The target, an ABM domain-containing protein from Vibrio: MIAVLFEAHAASDKKERYFELAATLKPLLSEIEGFISIERFQSTTDPDKFISLSWWENEAAIQHWKHNVHHQMAQDEGKRDLFSSYTINVLTSVREYRSL

The starting design, a 94-residue minibinder: NDGNDEEDLEILRPHRGLLPILFEMLILFFPANGPDDEEKTIRFLAKIAAIVLGISEEEAYRQTARFFEENAGDDSYFQIGFKFLEELVKEFAQ

Backbone model:
Amino acid sequence: MIAVLFEAHAASDKKERYFELAATLKPLLSEIEGFISIERFQSTTDPDKFISLSWWENEAAIQHWKHNVHHQMAQDEGKRDLFSSYTINVLTSVREYRSL
Amino acid sequence: NDGNDEEDLEILRPHRGLLPILFEMLILFFPANGPDDEEKTIRFLAKIAAIVLGISEEEAYRQTARFFEENAGDDSYFQIGFKFLEELVKEFAQ
């Protein structure tokens, strides 16, 4: 399983409207091959910051974005607001422990 | 303010949070479907557009497909898709 950790900031005066839309759009991700789950969390210390954690069956399910997004973000330097607003980490599980 | 760049910037500010969320959807979509499948890209974006604009998926598909045709050229499907999402955010912010 592969995790994708997405970090960004949301505008504070319309945050609820934006997260409502994100929740409405969430089911579209379940149509994507290799997608397992996603959940979004809001920072308790920076209320404008949120993260999303998504789980994918394997690295092949996310392999294409590594090449395309990196190259396109570099080519689209005029879109600095987008690049300065996001952090994406692709993670593998080293070890898992579960209660129950 | 009287139709200045500052007024336009102020209208665009509220969509900063929405644009990251929509961009996340685009990024997560492309790993699974690849960048070369225009029809799948159009279909996915049309579903987003239908929700954002409150229109049928059929109408959203026609609008999305037209946008891709009008923006065809050197841009990749990811780049065209991102431009389309930027336009959607402007409509949603109104």

The site is a stretch of target strands bordered by helices. It is largely hydrophobic, but includes the polar target residues Arg40 and Ser52. Binder helix 2 lies across it, helix 3 meets the target helix bearing Leu21, Leu25 and Leu28, and helix 5 adds further contacts. All structures and changes in binding here are predictions, not measurements. Each mutant is made from and compared with the reference, the best design so far.

The first mutant is Glu24Val + Val52Ile. Binder Glu24, on helix 2, rests against target Phe6, forms a salt bridge with Arg40 and hydrogen-bonds to Ser52. Binder Val52, on helix 3, touches target Leu21. The pair is predicted to weaken binding. No reliable pose emerges, but valine can make neither polar bond, which is a plausible cost.

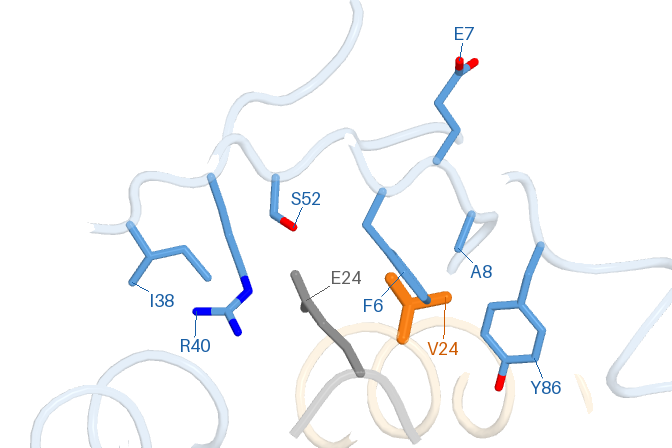
Glu24Val overlaid on the reference pose, with the old side chain gray, the new one orange and target residues, including Phe6, Arg40 and Ser52, blue. Throughout, dashed lines are the polar contacts of just the one model drawn; a bond that most other predictions lack is treated as absent in the text.

Arg13Leu + Lys47Tyr changes a helix 1 arginine with no lasting target contact and a helix 3 lysine that lies against target Leu28 and pairs with Glu31. Predicted binding weakens. The mutant's placement is uncertain, though neutral tyrosine could not preserve the salt bridge.

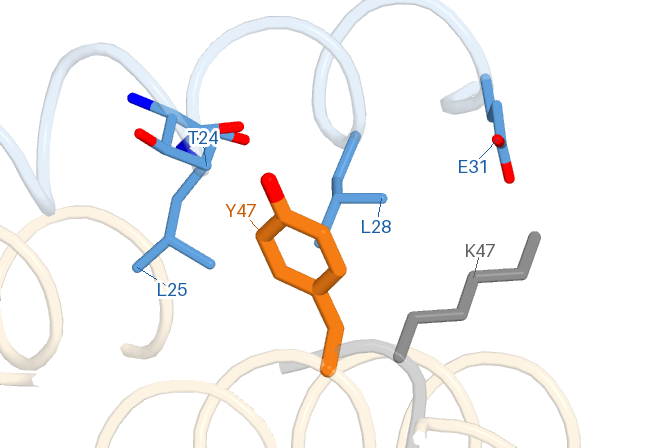
Lys47Tyr overlaid on the reference pose, near target Leu28 and Glu31.

Leu19Tyr + Lys47Tyr combines the same lysine swap with one on helix 2, where binder Leu19 grazes target Tyr86. This is also predicted to weaken binding, again without a dependable pose. The shared Lys47Tyr is the natural suspect, but neither mutant isolates it.

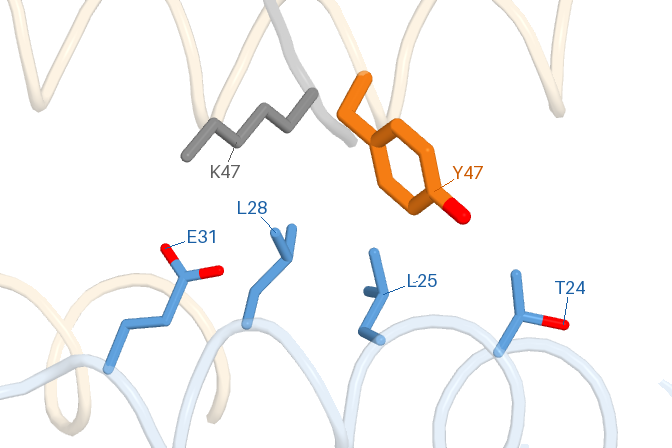
Lys47Tyr with target Thr24, Leu25, Leu28 and Glu31.

In Leu18Met + Ile21Trp, both swaps fall on helix 2. The leucine contacts target Tyr18 and Leu21, and the isoleucine sits among target Tyr18, Phe19, Ala22 and Phe50. The prediction is weaker binding. The new contacts cannot be trusted; tryptophan may be too bulky for the space isoleucine fills.

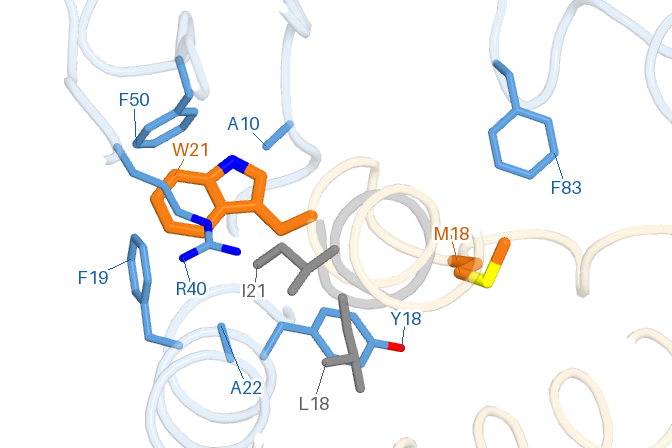
Leu18Met + Ile21Trp with target Tyr18, Phe19, Ala22 and Phe50.

Glu24Arg + Leu28Phe replaces the partner of target Arg40, along with a helix 2 leucine that touches target Leu29 and Trp56. It is predicted to weaken binding greatly. With no credible pose, the cause is a guess: the new arginine would face a like charge, and phenylalanine might crowd its neighbours.

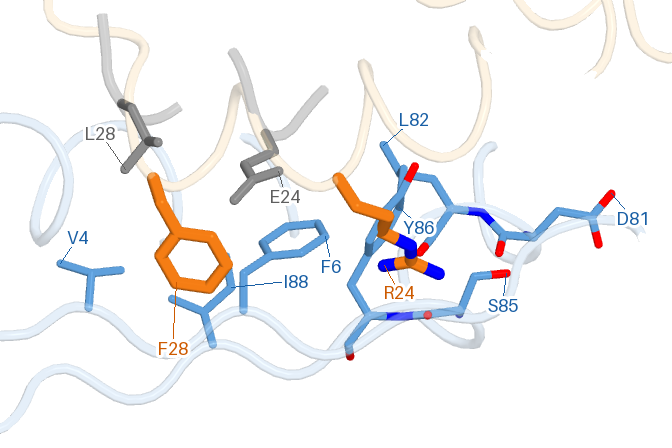
Glu24Arg + Leu28Phe overlaid on the reference pose, with target Val4, Phe6, Tyr86 and Ile88.

Arg13Gln + Leu19Met alters the unengaged helix 1 arginine and the leucine that skims target Tyr86. Predicted binding is essentially unchanged, and the starting design remains the reference. Binder Gln13 finds no steady partner and Met19 only brushes target Phe83, so neither seems to add much.

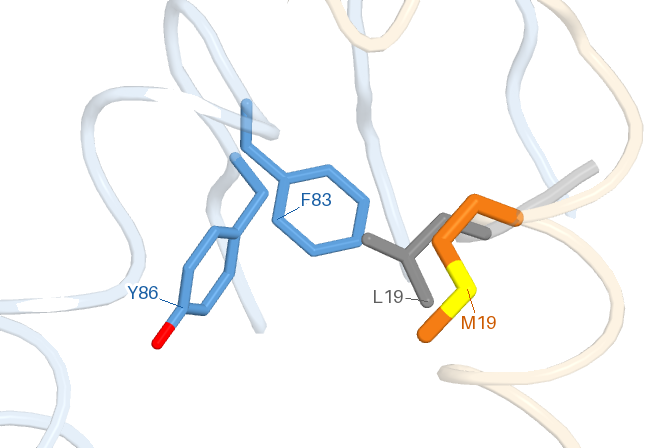
Leu19Met with target Phe83 and Tyr86.

Pro31Met is a single swap near the end of helix 2, where the proline rests on target Ile62 and Trp65. It is predicted to strengthen binding greatly, and the mutant becomes the reference. Binder Met31 keeps both contacts, reaches target Val4 and Val69, and forms a backbone-to-backbone hydrogen bond with target His64. Nearby, binder Ala32 shifts from target Ile32 to Trp56. Proline lacks an amide hydrogen and restricts the backbone, so the gain probably combines a backbone better able to bond with a longer side chain that fills hydrophobic space.

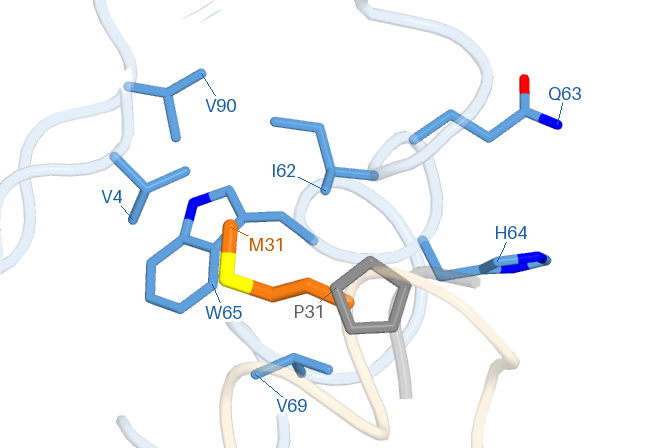
Pro31Met with target Val4, Ile62, His64, Trp65 and Val69.

Next is Glu24Leu + Leu28Gly. The glutamate still bonds to target Arg40 and Ser52, and the leucine now touches target Val4, Leu29 and Trp56. Binding is predicted to weaken sharply. The pose is unresolved, but the swaps remove both a charge partner and a hydrophobic side chain, and glycine may also loosen the helix.

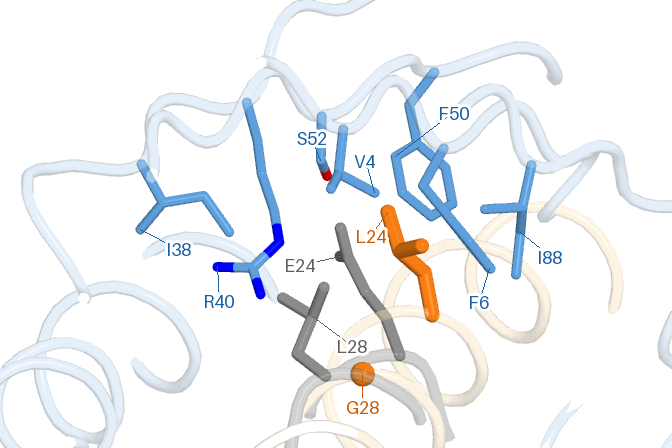
Glu24Leu + Leu28Gly overlaid on the reference pose, with target Val4, Phe6, Arg40 and Ser52.

His15Phe + Pro20Leu changes a loop histidine that just reaches target Lys14 and a helix 2 proline lying against target Phe50 and Phe83. Predicted binding stays level, and neither swap is kept. Binder Phe15 meets target Tyr18, while Leu20 adds target Phe6, Ala8 and Ala10. The contacts do not explain why this extra packing brings no gain.

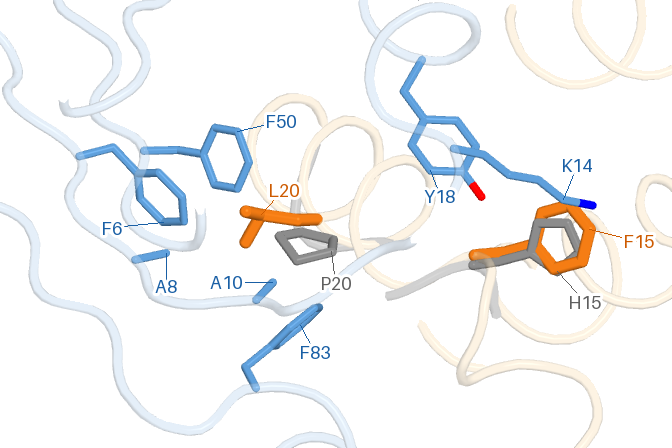
His15Phe + Pro20Leu with target Phe6, Ala8, Tyr18, Phe50 and Phe83.

Arg16Ser shortens a residue at the start of helix 2 that leans on target Leu82. It is predicted to leave binding about the same and is not carried forward here. The serine hydrogen-bonds to the backbone of target Ala11, perhaps only making up for the lost packing.

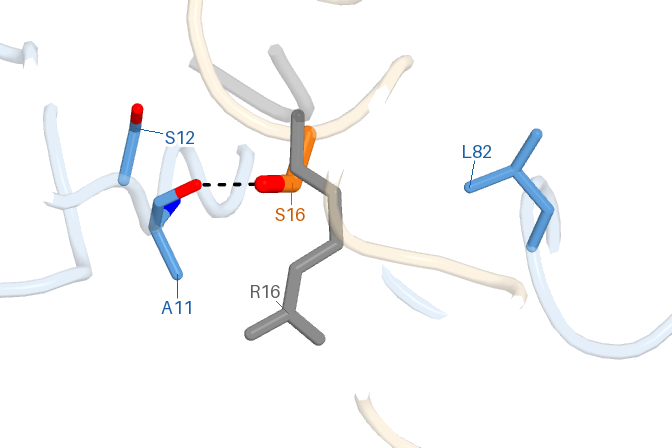
Arg16Ser with target Ala11, Ser12 and Leu82.

Glu24Tyr + Gly34Leu replaces the glutamate held by target Arg40 and Ser52, and a loop glycine in faint contact with target His64. Much weaker binding is predicted, with no settled pose. Tyrosine is large and uncharged, so it probably suits this polar spot poorly, although the loop may also miss glycine's flexibility.

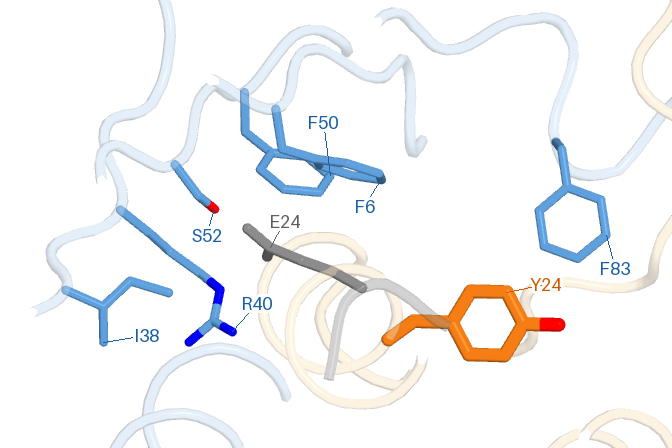
Glu24Tyr overlaid on the reference pose, with target Phe6, Ile38, Arg40 and Ser52.

Gly17Leu + Pro20Phe enlarges two residues early in helix 2. The glycine scarcely reaches target Ala10, Ala11 and Tyr18, and the proline touches target Phe50 and Phe83. The pair is predicted to strengthen binding, and both swaps enter the reference. Binder Leu17 nestles among target Ala10, Ser12, Lys15, Tyr18, Phe19 and Phe50. Binder Phe20 keeps the proline's partners and adds target Phe6, Ala8, Ala10 and Tyr86. Salt bridges also appear from binder Arg13 to target Asp81 and from binder Glu86 to target Lys79. Better filling of this aromatic-rich patch is the likely reason, though neither swap can be credited alone.

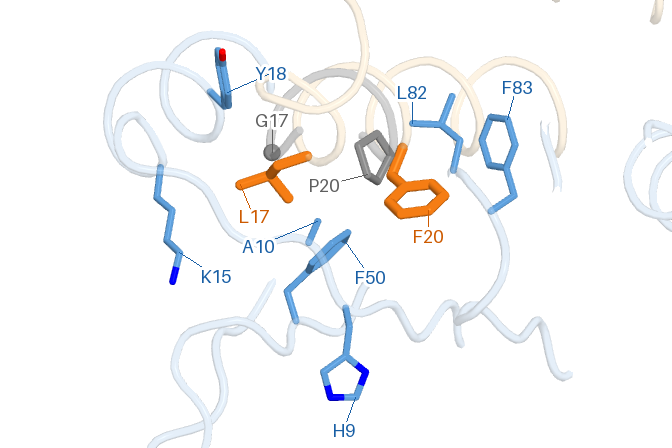
Gly17Leu + Pro20Phe with target Ala10, Lys15, Tyr18, Phe50 and Phe83.

Leu28Met + Phe30Arg falls later in helix 2, where the leucine contacts target Val4, Leu29 and Trp56 and the phenylalanine contacts target Trp65. No clear change in binding is predicted, so the reference stands. Binder Met28 trades target Val4 for Ile38, and Arg30 lies against target Val69. Methionine appears to be an adequate hydrophobic substitute, and the ring at binder position 30 may be dispensable.

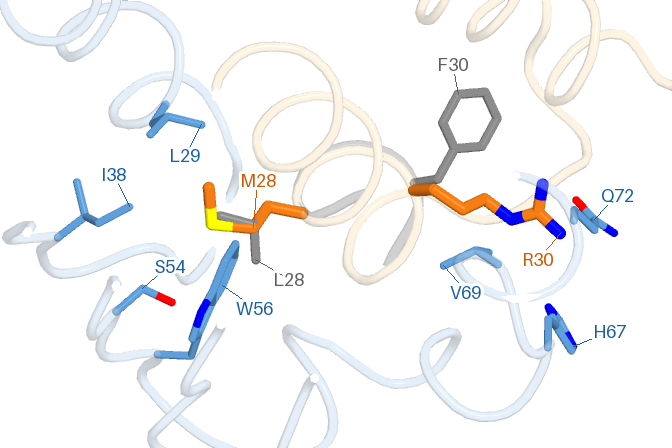
Leu28Met + Phe30Arg with target Leu29, Ile38, Trp56 and Val69.

In Arg16Ser + Leu19Phe, the outgoing arginine touches target Leu82 and the outgoing leucine touches target Phe83. This mutant is predicted to strengthen binding and takes over as the reference. Binder Ser16 sits against target Ala10 and bonds to the Ala11 backbone, while binder Phe19 covers both target Leu82 and Phe83. The ring may replace the packing that arginine gave up, letting the hydrogen bond count as a gain. Arg16Ser alone was neutral, but on an earlier reference, so each swap's share is uncertain.

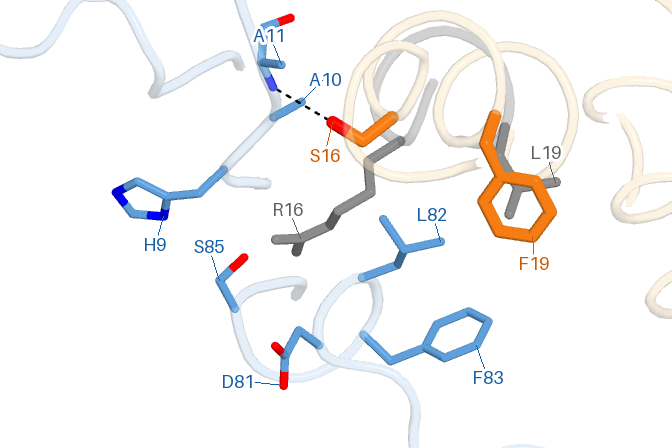
Arg16Ser + Leu19Phe with target Ala10, Ala11, Leu82 and Phe83.

Met31Leu + Glu86Lys follows. In this reference the methionine touches target Ile62 and bonds to the His64 backbone, and the helix 5 glutamate has no steady partner. The swaps are predicted to weaken binding. Binder Leu31 contacts target Ile62 and Trp65 and makes backbone bonds with Gln63 and His64, so the local contacts do not explain the loss. Elsewhere, binder Leu18, Phe20 and Phe82 lose target Leu21, Tyr86 and Phe83, respectively. Branched leucine may shift how the binder sits, or the charge reversal may be responsible.

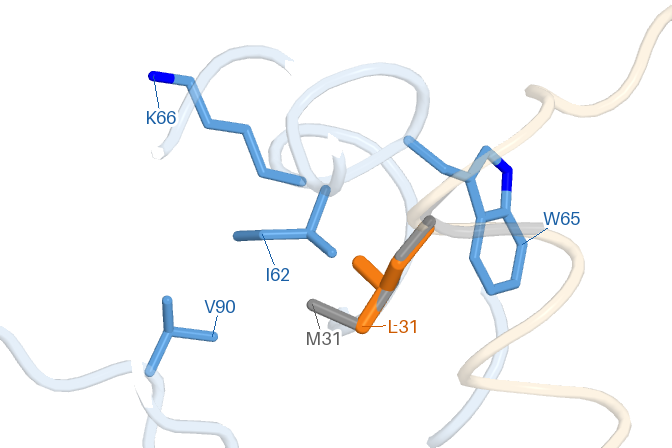
Met31Leu with target Ile62, Trp65, Lys66 and Val90.

Leu9Glu puts a charge on helix 1, in place of a leucine with no consistent target contact. Predicted binding holds steady, and the swap is not kept. The glutamate comes near the like charge of target Asp81, apparently at little cost, perhaps because water screens it.

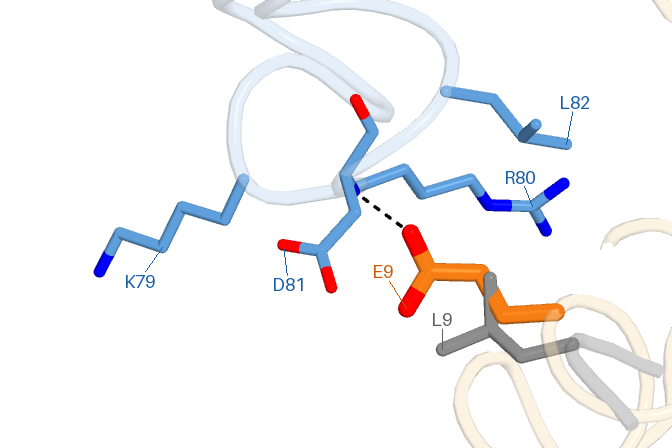
Leu9Glu with target Lys79, Arg80, Asp81 and Leu82.

Glu24Asp + Pro35Asp shortens the acid that meets target Phe6, Arg40 and Ser52, and replaces a loop proline resting on target Trp65. The predicted effect on binding is negligible, leaving the reference in place. Binder Asp24 retains the packing, salt bridge and hydrogen bond, while Asp35 stays on target Trp65 and hydrogen-bonds to it. This suggests that the carboxylate at binder position 24 matters more than side-chain length.

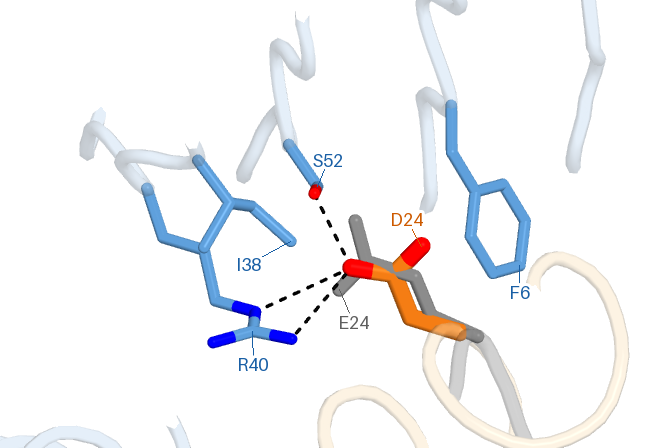
Glu24Asp with target Phe6, Ile38, Arg40 and Ser52.

The best design carries Arg16Ser + Gly17Leu + Leu19Phe + Pro20Phe + Pro31Met. It is predicted to bind far more strongly than the starting design, and its interface is modelled with confidence.

Its sequence: NDGNDEEDLEILRPHSLLFFILFEMLILFFMANGPDDEEKTIRFLAKIAAIVLGISEEEAYRQTARFFEENAGDDSYFQIGFKFLEELVKEFAQ

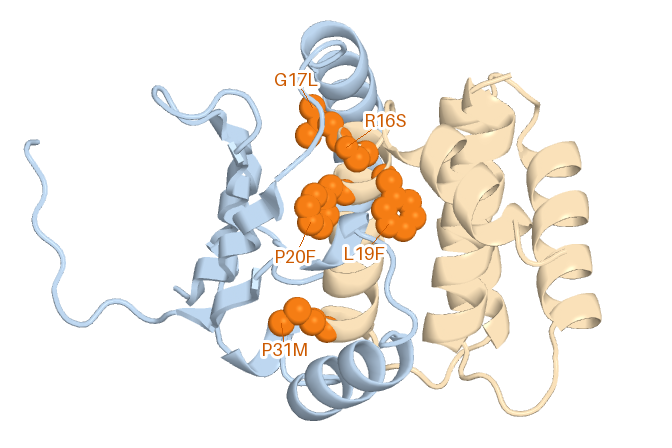
The whole final complex, with the target pale blue, the binder pale orange and the side chains that differ from the start as orange spheres.

The predictions favor a binder whose helix 2 presents a long hydrophobic face with one acid in the middle. That acid, Glu or Asp at position 24, pairs with target Arg40 and Ser52. Every mutant with Val, Leu, Tyr or Arg there is predicted to weaken binding, although each carries a second swap.

Early in the helix, the favored residues come in pairs: binder Leu17 and Phe20 for the patch around target Ala10, Tyr18 and Tyr86, and binder Ser16 and Phe19 for the target's Ala11 backbone, Leu82 and Phe83. At the far end, methionine in place of proline at binder position 31 gives the clearest single predicted gain, with a flexible hydrophobic side chain by target Ile62 and a backbone bond to His64. Between them, the models favor keeping binder Ile21 and either Leu or Met at 28, supported on helix 3 by Lys47 opposite target Glu31.

On the evidence of paired swaps, the predictions argue against tryptophan at binder position 21, glycine or phenylalanine at 28, leucine for methionine at 31 and tyrosine at 47. Binder positions 9, 30 and 35 appear more tolerant, and added contacts alone do not guarantee stronger predicted binding.